Scientist: The target is an RNA-binding protein from Deinococcus, possibly a single domain of it: MTGRARRAADTVRPAPQEERGDVQDTIDLQDFLKLRGVVETGGEAKFRVQGGEVRLNGEVETRRRKKLRRGDVVEYAGHVLKVDF

The starting nanobody is: EVQLVESGGGVVQPGGSLRLSCAASGFSISRQRLYWYRQAAGIERELIAAILRSGSASYVDSVKGRFTISRDNSENTMYLQMNSLRAEDTGLYYCARRDVDTSINSDSDEPDSWGQGTLVTVSS

Predicted starting complex, target first:
Amino acid sequence: MTGRARRAADTVRPAPQEERGDVQDTIDLQDFLKLRGVVETGGEAKFRVQGGEVRLNGEVETRRRKKLRRGDVVEYAGHVLKVDF
Amino acid sequence: EVQLVESGGGVVQPGGSLRLSCAASGFSISRQRLYWYRQAAGIERELIAAILRSGSASYVDSVKGRFTISRDNSENTMYLQMNSLRAEDTGLYYCARRDVDTSINSDSDEPDSWGQGTLVTVSS
Repeated sequence: MTGRARRAADTVRPAPQEERGDVQDTIDLQDFLKLRGVVETGGEAKFRVQGGEVRLNGEVETRRRKKLRRGDVVEYAGHVLKVDF
Repeated sequence: EVQLVESGGGVVQPGGSLRLSCAASGFSISRQRLYWYRQAAGIERELIAAILRSGSASYVDSVKGRFTISRDNSENTMYLQMNSLRAEDTGLYYCARRDVDTSINSDSDEPDSWGQGTLVTVSS
């Protein structure tokens, strides 16, 4: 037998777990509006969002790159759009 | 250095198919938000398809059912399969990466990185 026990103070760190946190898909508000067809261009999305015409979960959202997650609700121009990817 | 290189464009008849490739270098496409845009003459680039970190895909109505976005992590390449092509699909096609950083420091509707584009011509 050639092996020997390591001292108790020697540490064997477990391998880091793979990154398995709750990685939730996100999409930028501006891209969501374009993909859902309620705005046609990035310029239109910018204008409407920064103008306060879009609500996210009941509150006005003015940041075009706001990250949307599954279950968020976007309201714009009489549309109520649930993020359901 | 981050680079995106589109290829696979060409001339095709209406009803035909093409598969575009977007080869990435300088970053891994795994678990990235990636996009296809197209630009017809005289028109601003338009977003047509997105693939999210999980691989979920979204499309504008004009291409749903005809185009499929996908990626092959082992080749570090994203694809756009285009079927049932129409004359209105003619244009320069770009792949793009959206910033994975916080929204705090970005006010642009431009993606972080663009390719040079690949030309698709659908004509009789």

Colleague: All structures and binding outcomes here are computed predictions, not measurements.

Scientist: Numbering each chain sequentially, should the binder changes D99E and T102D go into affinity maturation?

Colleague: Yes, they are predicted to boost binding, so this variant becomes the reference for the next step. Both lie in CDR3. Thr102 has no steady contact, whereas Asp102 hydrogen-bonds to target Thr26. Asp99 grazes target Arg65, and Glu99 has no lasting partner. The new hydrogen bond may help, but the changes come together and the pose shifts, so neither earns sole credit.

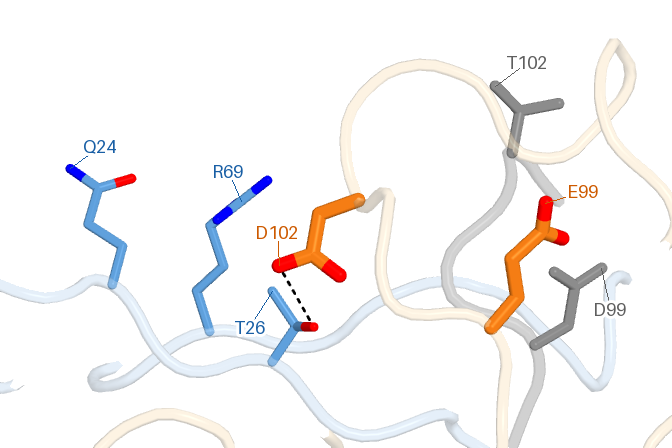
T102D and D99E near target Gln24, Thr26 and Arg69, with the old binder laid onto the new pose, old side chains gray, new ones orange and target residues blue. Dashes in these pictures mark polar contacts in a single prediction; the description keeps to bonds found in a majority of the models.

Scientist: Do R31K, L52I and R53D impair binding?

Colleague: Yes, predicted binding is severely impaired, and the reference stays. In the reference, CDR1 Arg31 brushes target Glu18 and Glu19. In CDR2, Leu52 rests against target Asp25 and Phe85, and Arg53 makes a backbone hydrogen bond with that aspartate. The variant cannot be placed reliably. A negative charge beside target Asp25 could be repelled, or isoleucine's branching could fit poorly, but both are inferences.

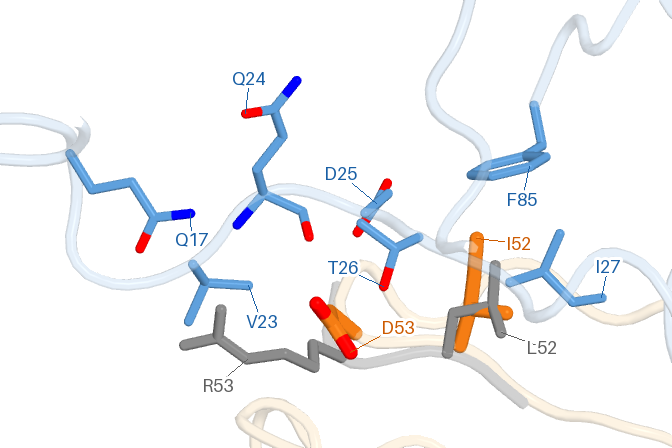
L52I and R53D near target Val23, Asp25, Ile27 and Phe85.

Scientist: After S56H, does the binder attach better than before?

Colleague: Yes, it is predicted to attach better, and the change is kept. This CDR2 position trades serine's hydrogen bond to target Asp25 for histidine's packing against target Phe85. A ring lying against that hydrophobic side chain seems to be worth more than the small polar contact.

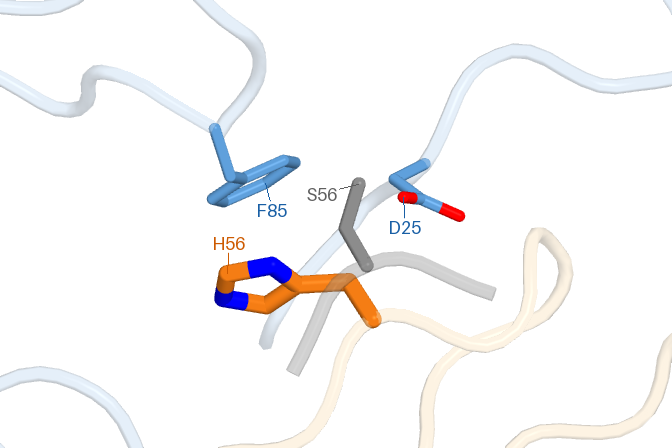
S56H beside target Asp25 and Phe85.

Scientist: Would Y35K, H56Y and V100E hurt how the binder sticks?

Colleague: No, they are expected to help, and all three enter the reference. In CDR1, Tyr35 touches and hydrogen-bonds to target Asp31, while Lys35 forms a salt bridge with it, and binder Arg98 loses its own bridge there. Tyr56 keeps a ring against target Phe85. Neither valine nor glutamate at CDR3 position 100 has a steady contact at this step. The new charge pair is a plausible contributor, though no change is isolated.

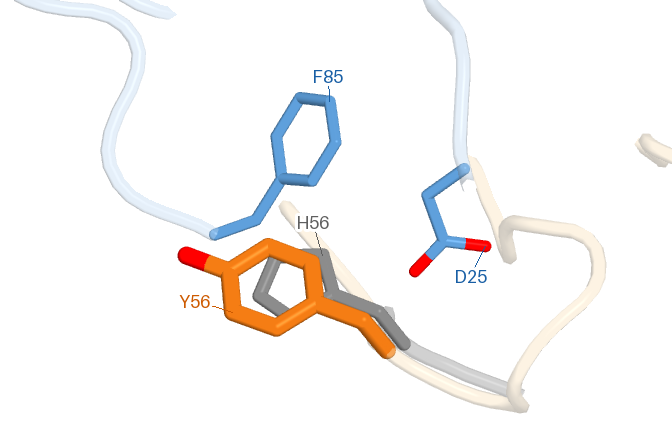
H56Y beside target Asp25 and Phe85.

Scientist: Does binding survive R53K, S58W and E100Q intact?

Colleague: No, predicted binding weakens, so they are dropped. CDR2 Ser58 hardly reaches target Leu35, whereas Trp58 covers target Ile27, Phe32, Leu35, Arg36 and Phe85. Lys53 retains the backbone bond to target Asp25 but loses arginine's contact with target Val23, and position 100 still lacks a partner. Binder Asp107 also loses its salt bridge with target Arg64. Either tryptophan is too bulky or the accompanying changes outweigh its packing.

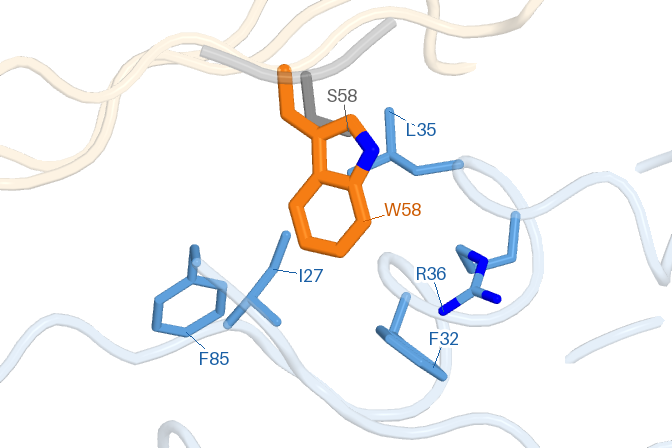
S58W among target Ile27, Phe32, Leu35, Arg36 and Phe85.

Scientist: Should Y56S, D102T and S106D be carried forward?

Colleague: No, they are predicted to undermine binding. Ser56 gives up the packing against target Phe85, and Thr102 loses aspartate's backbone hydrogen bond with target Arg69. In CDR3, Ser106 pairs backbone to backbone with target Arg65, while Asp106 forms a salt bridge with it instead, and the pose shifts. That bridge apparently cannot make up for the losses.

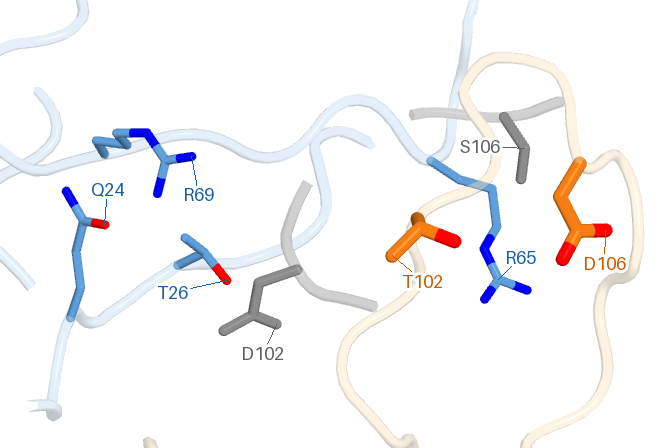
S106D and D102T near target Thr26, Arg65 and Arg69.

Scientist: Does R31K alone impair binding?

Colleague: No, computed binding is about the same, and the reference keeps Arg31. Arginine lies against target Val23, and lysine against target Glu19. Either long, positive side chain seems acceptable, which points to the CDR2 changes as the likelier trouble when R31K comes with L52I and R53D.

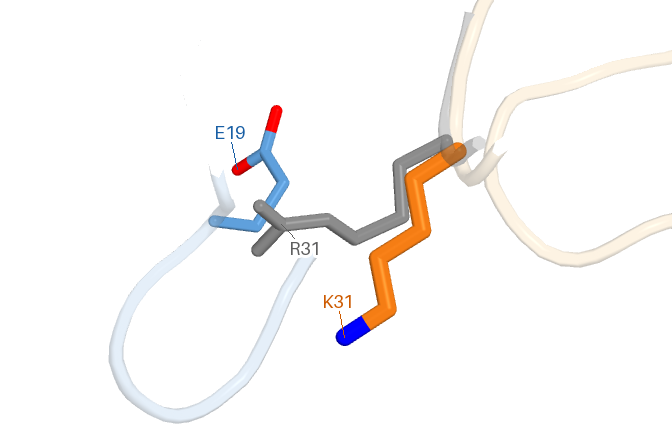
R31K near target Glu19, with the old binder laid onto the new pose.

Scientist: With D109E, E110T and D112S, does the binder attach better?

Colleague: No, it is predicted to attach about as before, so the reference stands. In CDR3, Asp109 bridges to target Lys46 and Arg64, while Glu109 keeps only the latter. Thr110 loses a backbone hydrogen bond with target Arg65, and Ser112 loses a salt bridge with it. These contacts may be dispensable, or offset by gains such as a hydrogen bond from binder Arg33 to target Thr26.

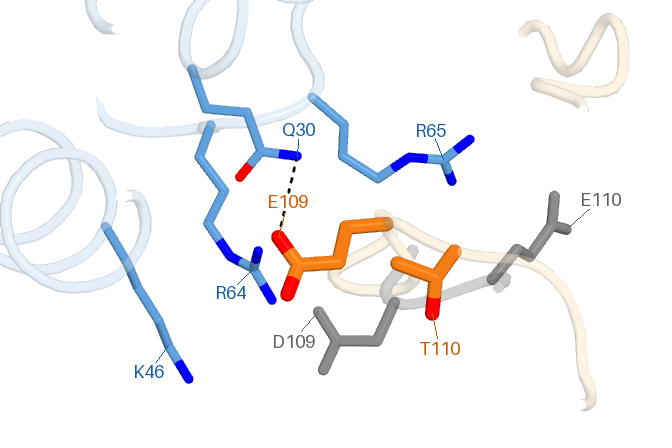
D109E and E110T near target Lys46, Arg64 and Arg65.

Scientist: Would R33D, R98Q and S108Y hurt binding?

Colleague: Yes, they are predicted to hurt badly, and none is kept. In the reference, CDR1 Arg33 forms a salt bridge with target Asp28. In CDR3, Arg98 lies against target Arg65, and Ser108 makes backbone hydrogen bonds with target Arg64 and Arg65. The variant has no trustworthy pose, so its contacts are unknown. Reversing the charge facing Asp28 is one likely cost.

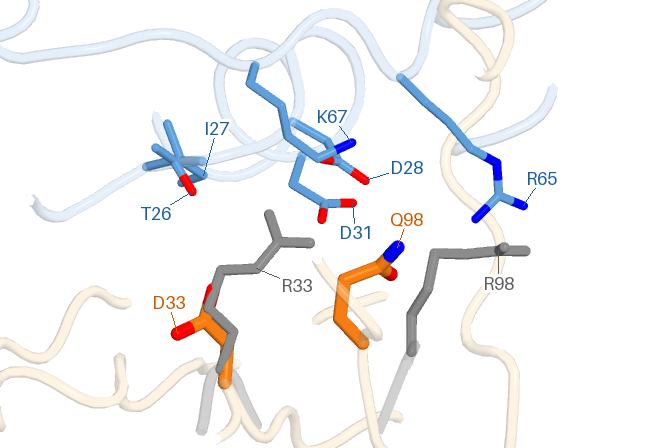
R33D and R98Q near target Asp28, Asp31, Arg65 and Lys67, with the variant laid onto the earlier design's pose.

Scientist: Does binding survive R98H intact?

Colleague: No, it weakens in the prediction, so Arg98 stays. Histidine removes the close positive charge beside target Arg65, and it touches and hydrogen-bonds to both that residue and target Asp28. This looks favorable, so the local contacts do not explain the result. The loss of the backbone pairing between binder Ser106 and target Arg65 might contribute, although it also vanishes in the neutral step with D109E, E110T and D112S.

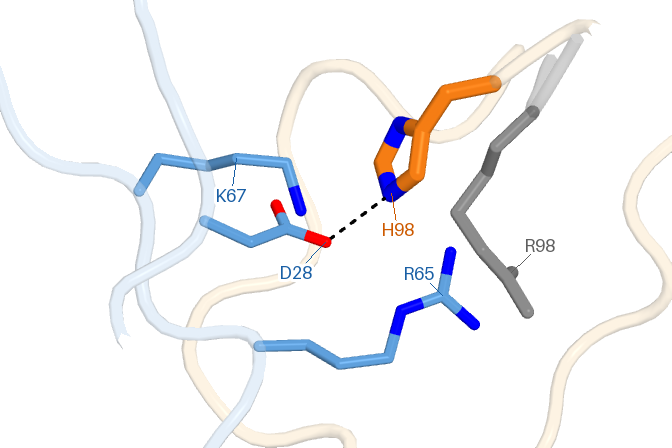
R98H near target Asp28, Arg65 and Lys67, with the old binder laid onto the new pose.

Scientist: Should S58M go into affinity maturation?

Colleague: Yes, it boosts predicted binding and joins the reference. Where serine only grazes target Leu35, methionine nestles against Phe32, Leu35 and Arg36 on a target helix. Binder Asp102 also regains its hydrogen bond to target Thr26. As a lone change, S58M earns the credit, probably because a flexible hydrophobic chain fills space that serine leaves empty. Tryptophan reaches this patch too, but its companion changes prevent a clean comparison.

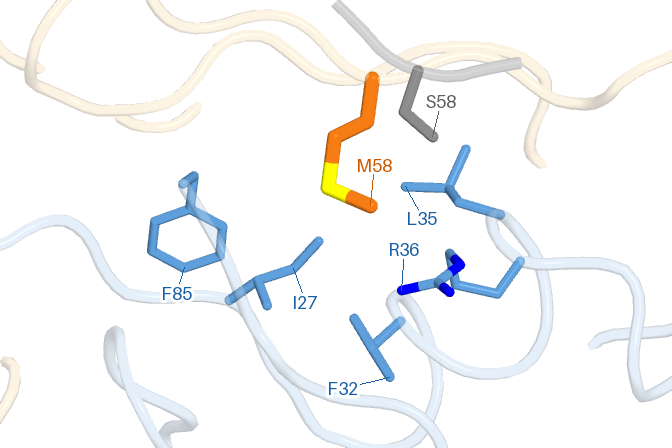
S58M among target Ile27, Phe32, Leu35, Arg36 and Phe85.

Scientist: Does K35R impair binding?

Colleague: Yes, modelled binding is impaired, and Lys35 stays. Lysine forms a salt bridge with target Asp31, which arginine scarcely contacts. Binder Arg98 picks up bridges to target Asp28 and Asp31, but that does not rescue the variant. Since the charge is unchanged, side-chain shape appears to matter here.

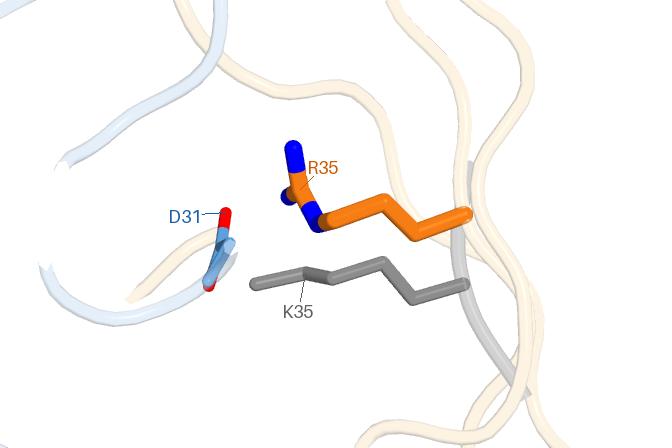
K35R beside target Asp31.

Scientist: After R33D alone, does the binder attach better?

Colleague: No, it is predicted to attach less well, so the change is dropped. Arg33 pairs with target Asp28 and leans on target Lys67. Asp33 loses both contacts and sits near the like charge of target Asp25. The pose shifts, and binder Leu52 comes off target Ile27. This acidic stretch of the target seems to prefer a positive partner.

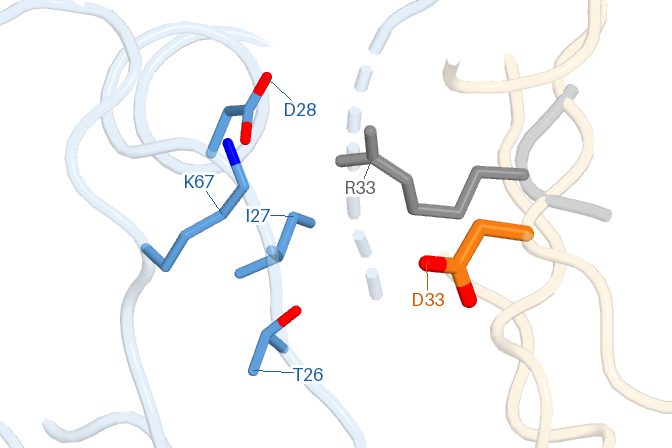
R33D near target Thr26, Ile27, Asp28 and Lys67.

Scientist: Would R31N and S108Y hurt how it sticks?

Colleague: Yes, they are predicted to hurt, and the reference holds. Asn31 loses arginine's faint contact with target Val23. Tyr108 keeps serine's backbone bond with target Arg64 but loses the one with Arg65. Binder Glu100, which bridges to target Lys67 in the current reference, loses that link too. A bulky ring may disturb CDR3, though losing the charge at position 31 could also count.

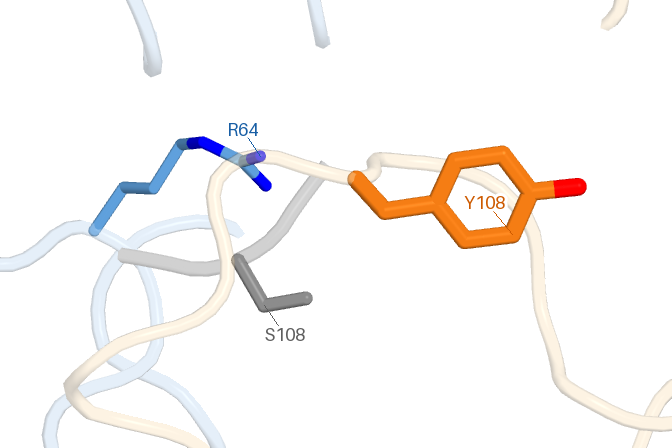
S108Y beside target Arg64, with the old binder laid onto the new pose.

Scientist: Does binding survive R31E and D109E intact?

Colleague: No, computed binding weakens, and neither is kept. Glu31 loses the light touch on target Val23, and Glu109 again bridges to target Arg64 but not Lys46. The bridge from binder Glu100 to target Lys67 also goes. Because D109E is tolerated in an earlier combination, suspicion falls on the charge reversal at position 31, although the backgrounds differ.

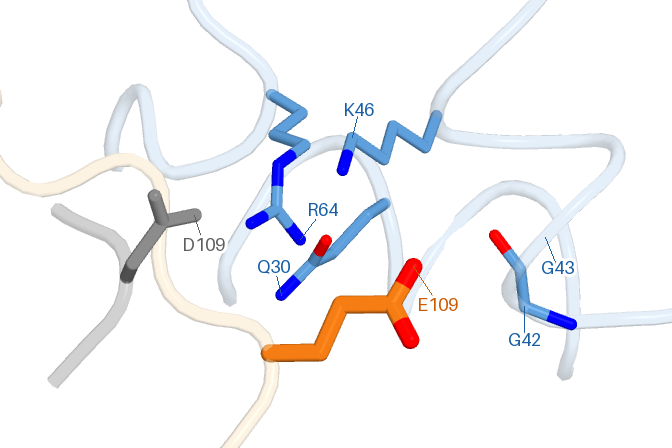
D109E near target Lys46 and Arg64, with the old binder laid onto the new pose.

Scientist: Should N105Q be carried forward?

Colleague: No, it is expected to undermine binding. CDR3 Asn105 fits against target Arg63 and Lys66 and hydrogen-bonds to the backbone of target Lys67. Gln105 merely skims Arg63, and binder Glu100 loses its bridge to Lys67. One extra methylene probably puts the same amide out of position.

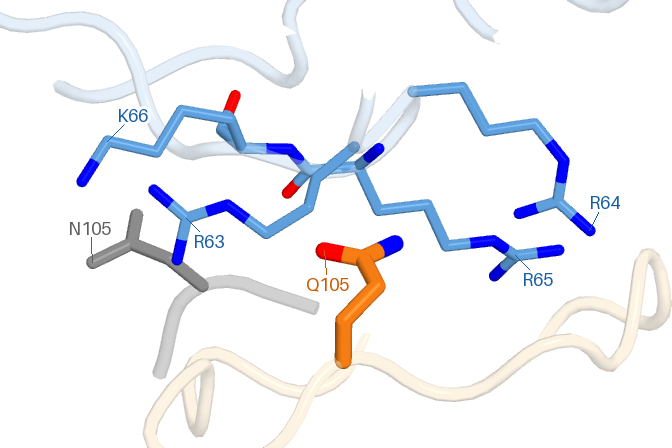
N105Q near target Arg63, Arg64, Arg65 and Lys66, with the old binder laid onto the new pose.

Scientist: Which design ranks best overall?

Colleague: The one carrying Y35K, S56Y, S58M, D99E, V100E and T102D. It is predicted to bind far better than the start, with a confidently modelled interface: EVQLVESGGGVVQPGGSLRLSCAASGFSISRQRLKWYRQAAGIERELIAAILRSGYAMYVDSVKGRFTISRDNSENTMYLQMNSLRAEDTGLYYCARREEDDSINSDSDEPDSWGQGTLVTVSS

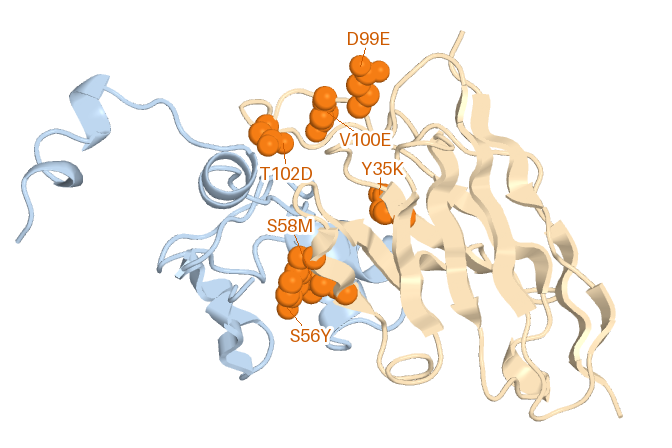
The whole final complex, with the target pale blue, the binder pale orange and side chains that differ from the start as orange spheres.

Scientist: What does this target want from a binder?

Colleague: The predictions favor matching three surfaces. First, the target's acidic Asp28 and Asp31 suit positive partners: arginine at binder position 33, and lysine rather than arginine at 35. Nearby, binder Arg53 and Ser54 hydrogen-bond to target Asp25.

Second, the target's hydrophobic Ile27, Phe32, Leu35 and Phe85 suit packing from CDR2, with leucine at 52, a ring at 56 and methionine at 58, supported by framework Leu47 and Val60.

Third, the target's basic loop from Arg63 to Arg69 suits a largely acidic CDR3 that follows it with backbone hydrogen bonds and salt bridges. Binder Asn105 and Arg98 are each preferred to the replacement tried, and small Ser108 looks worth keeping, while positions 109, 110 and 112 appear more forgiving.

The predictions argue against a negative charge at binder position 33 and, less certainly, at 31 or 53, and they suggest caution with large rings at 58 and 108. They also warn that extra contacts need not mean better binding, and that a conservative change can be costly where length and shape matter.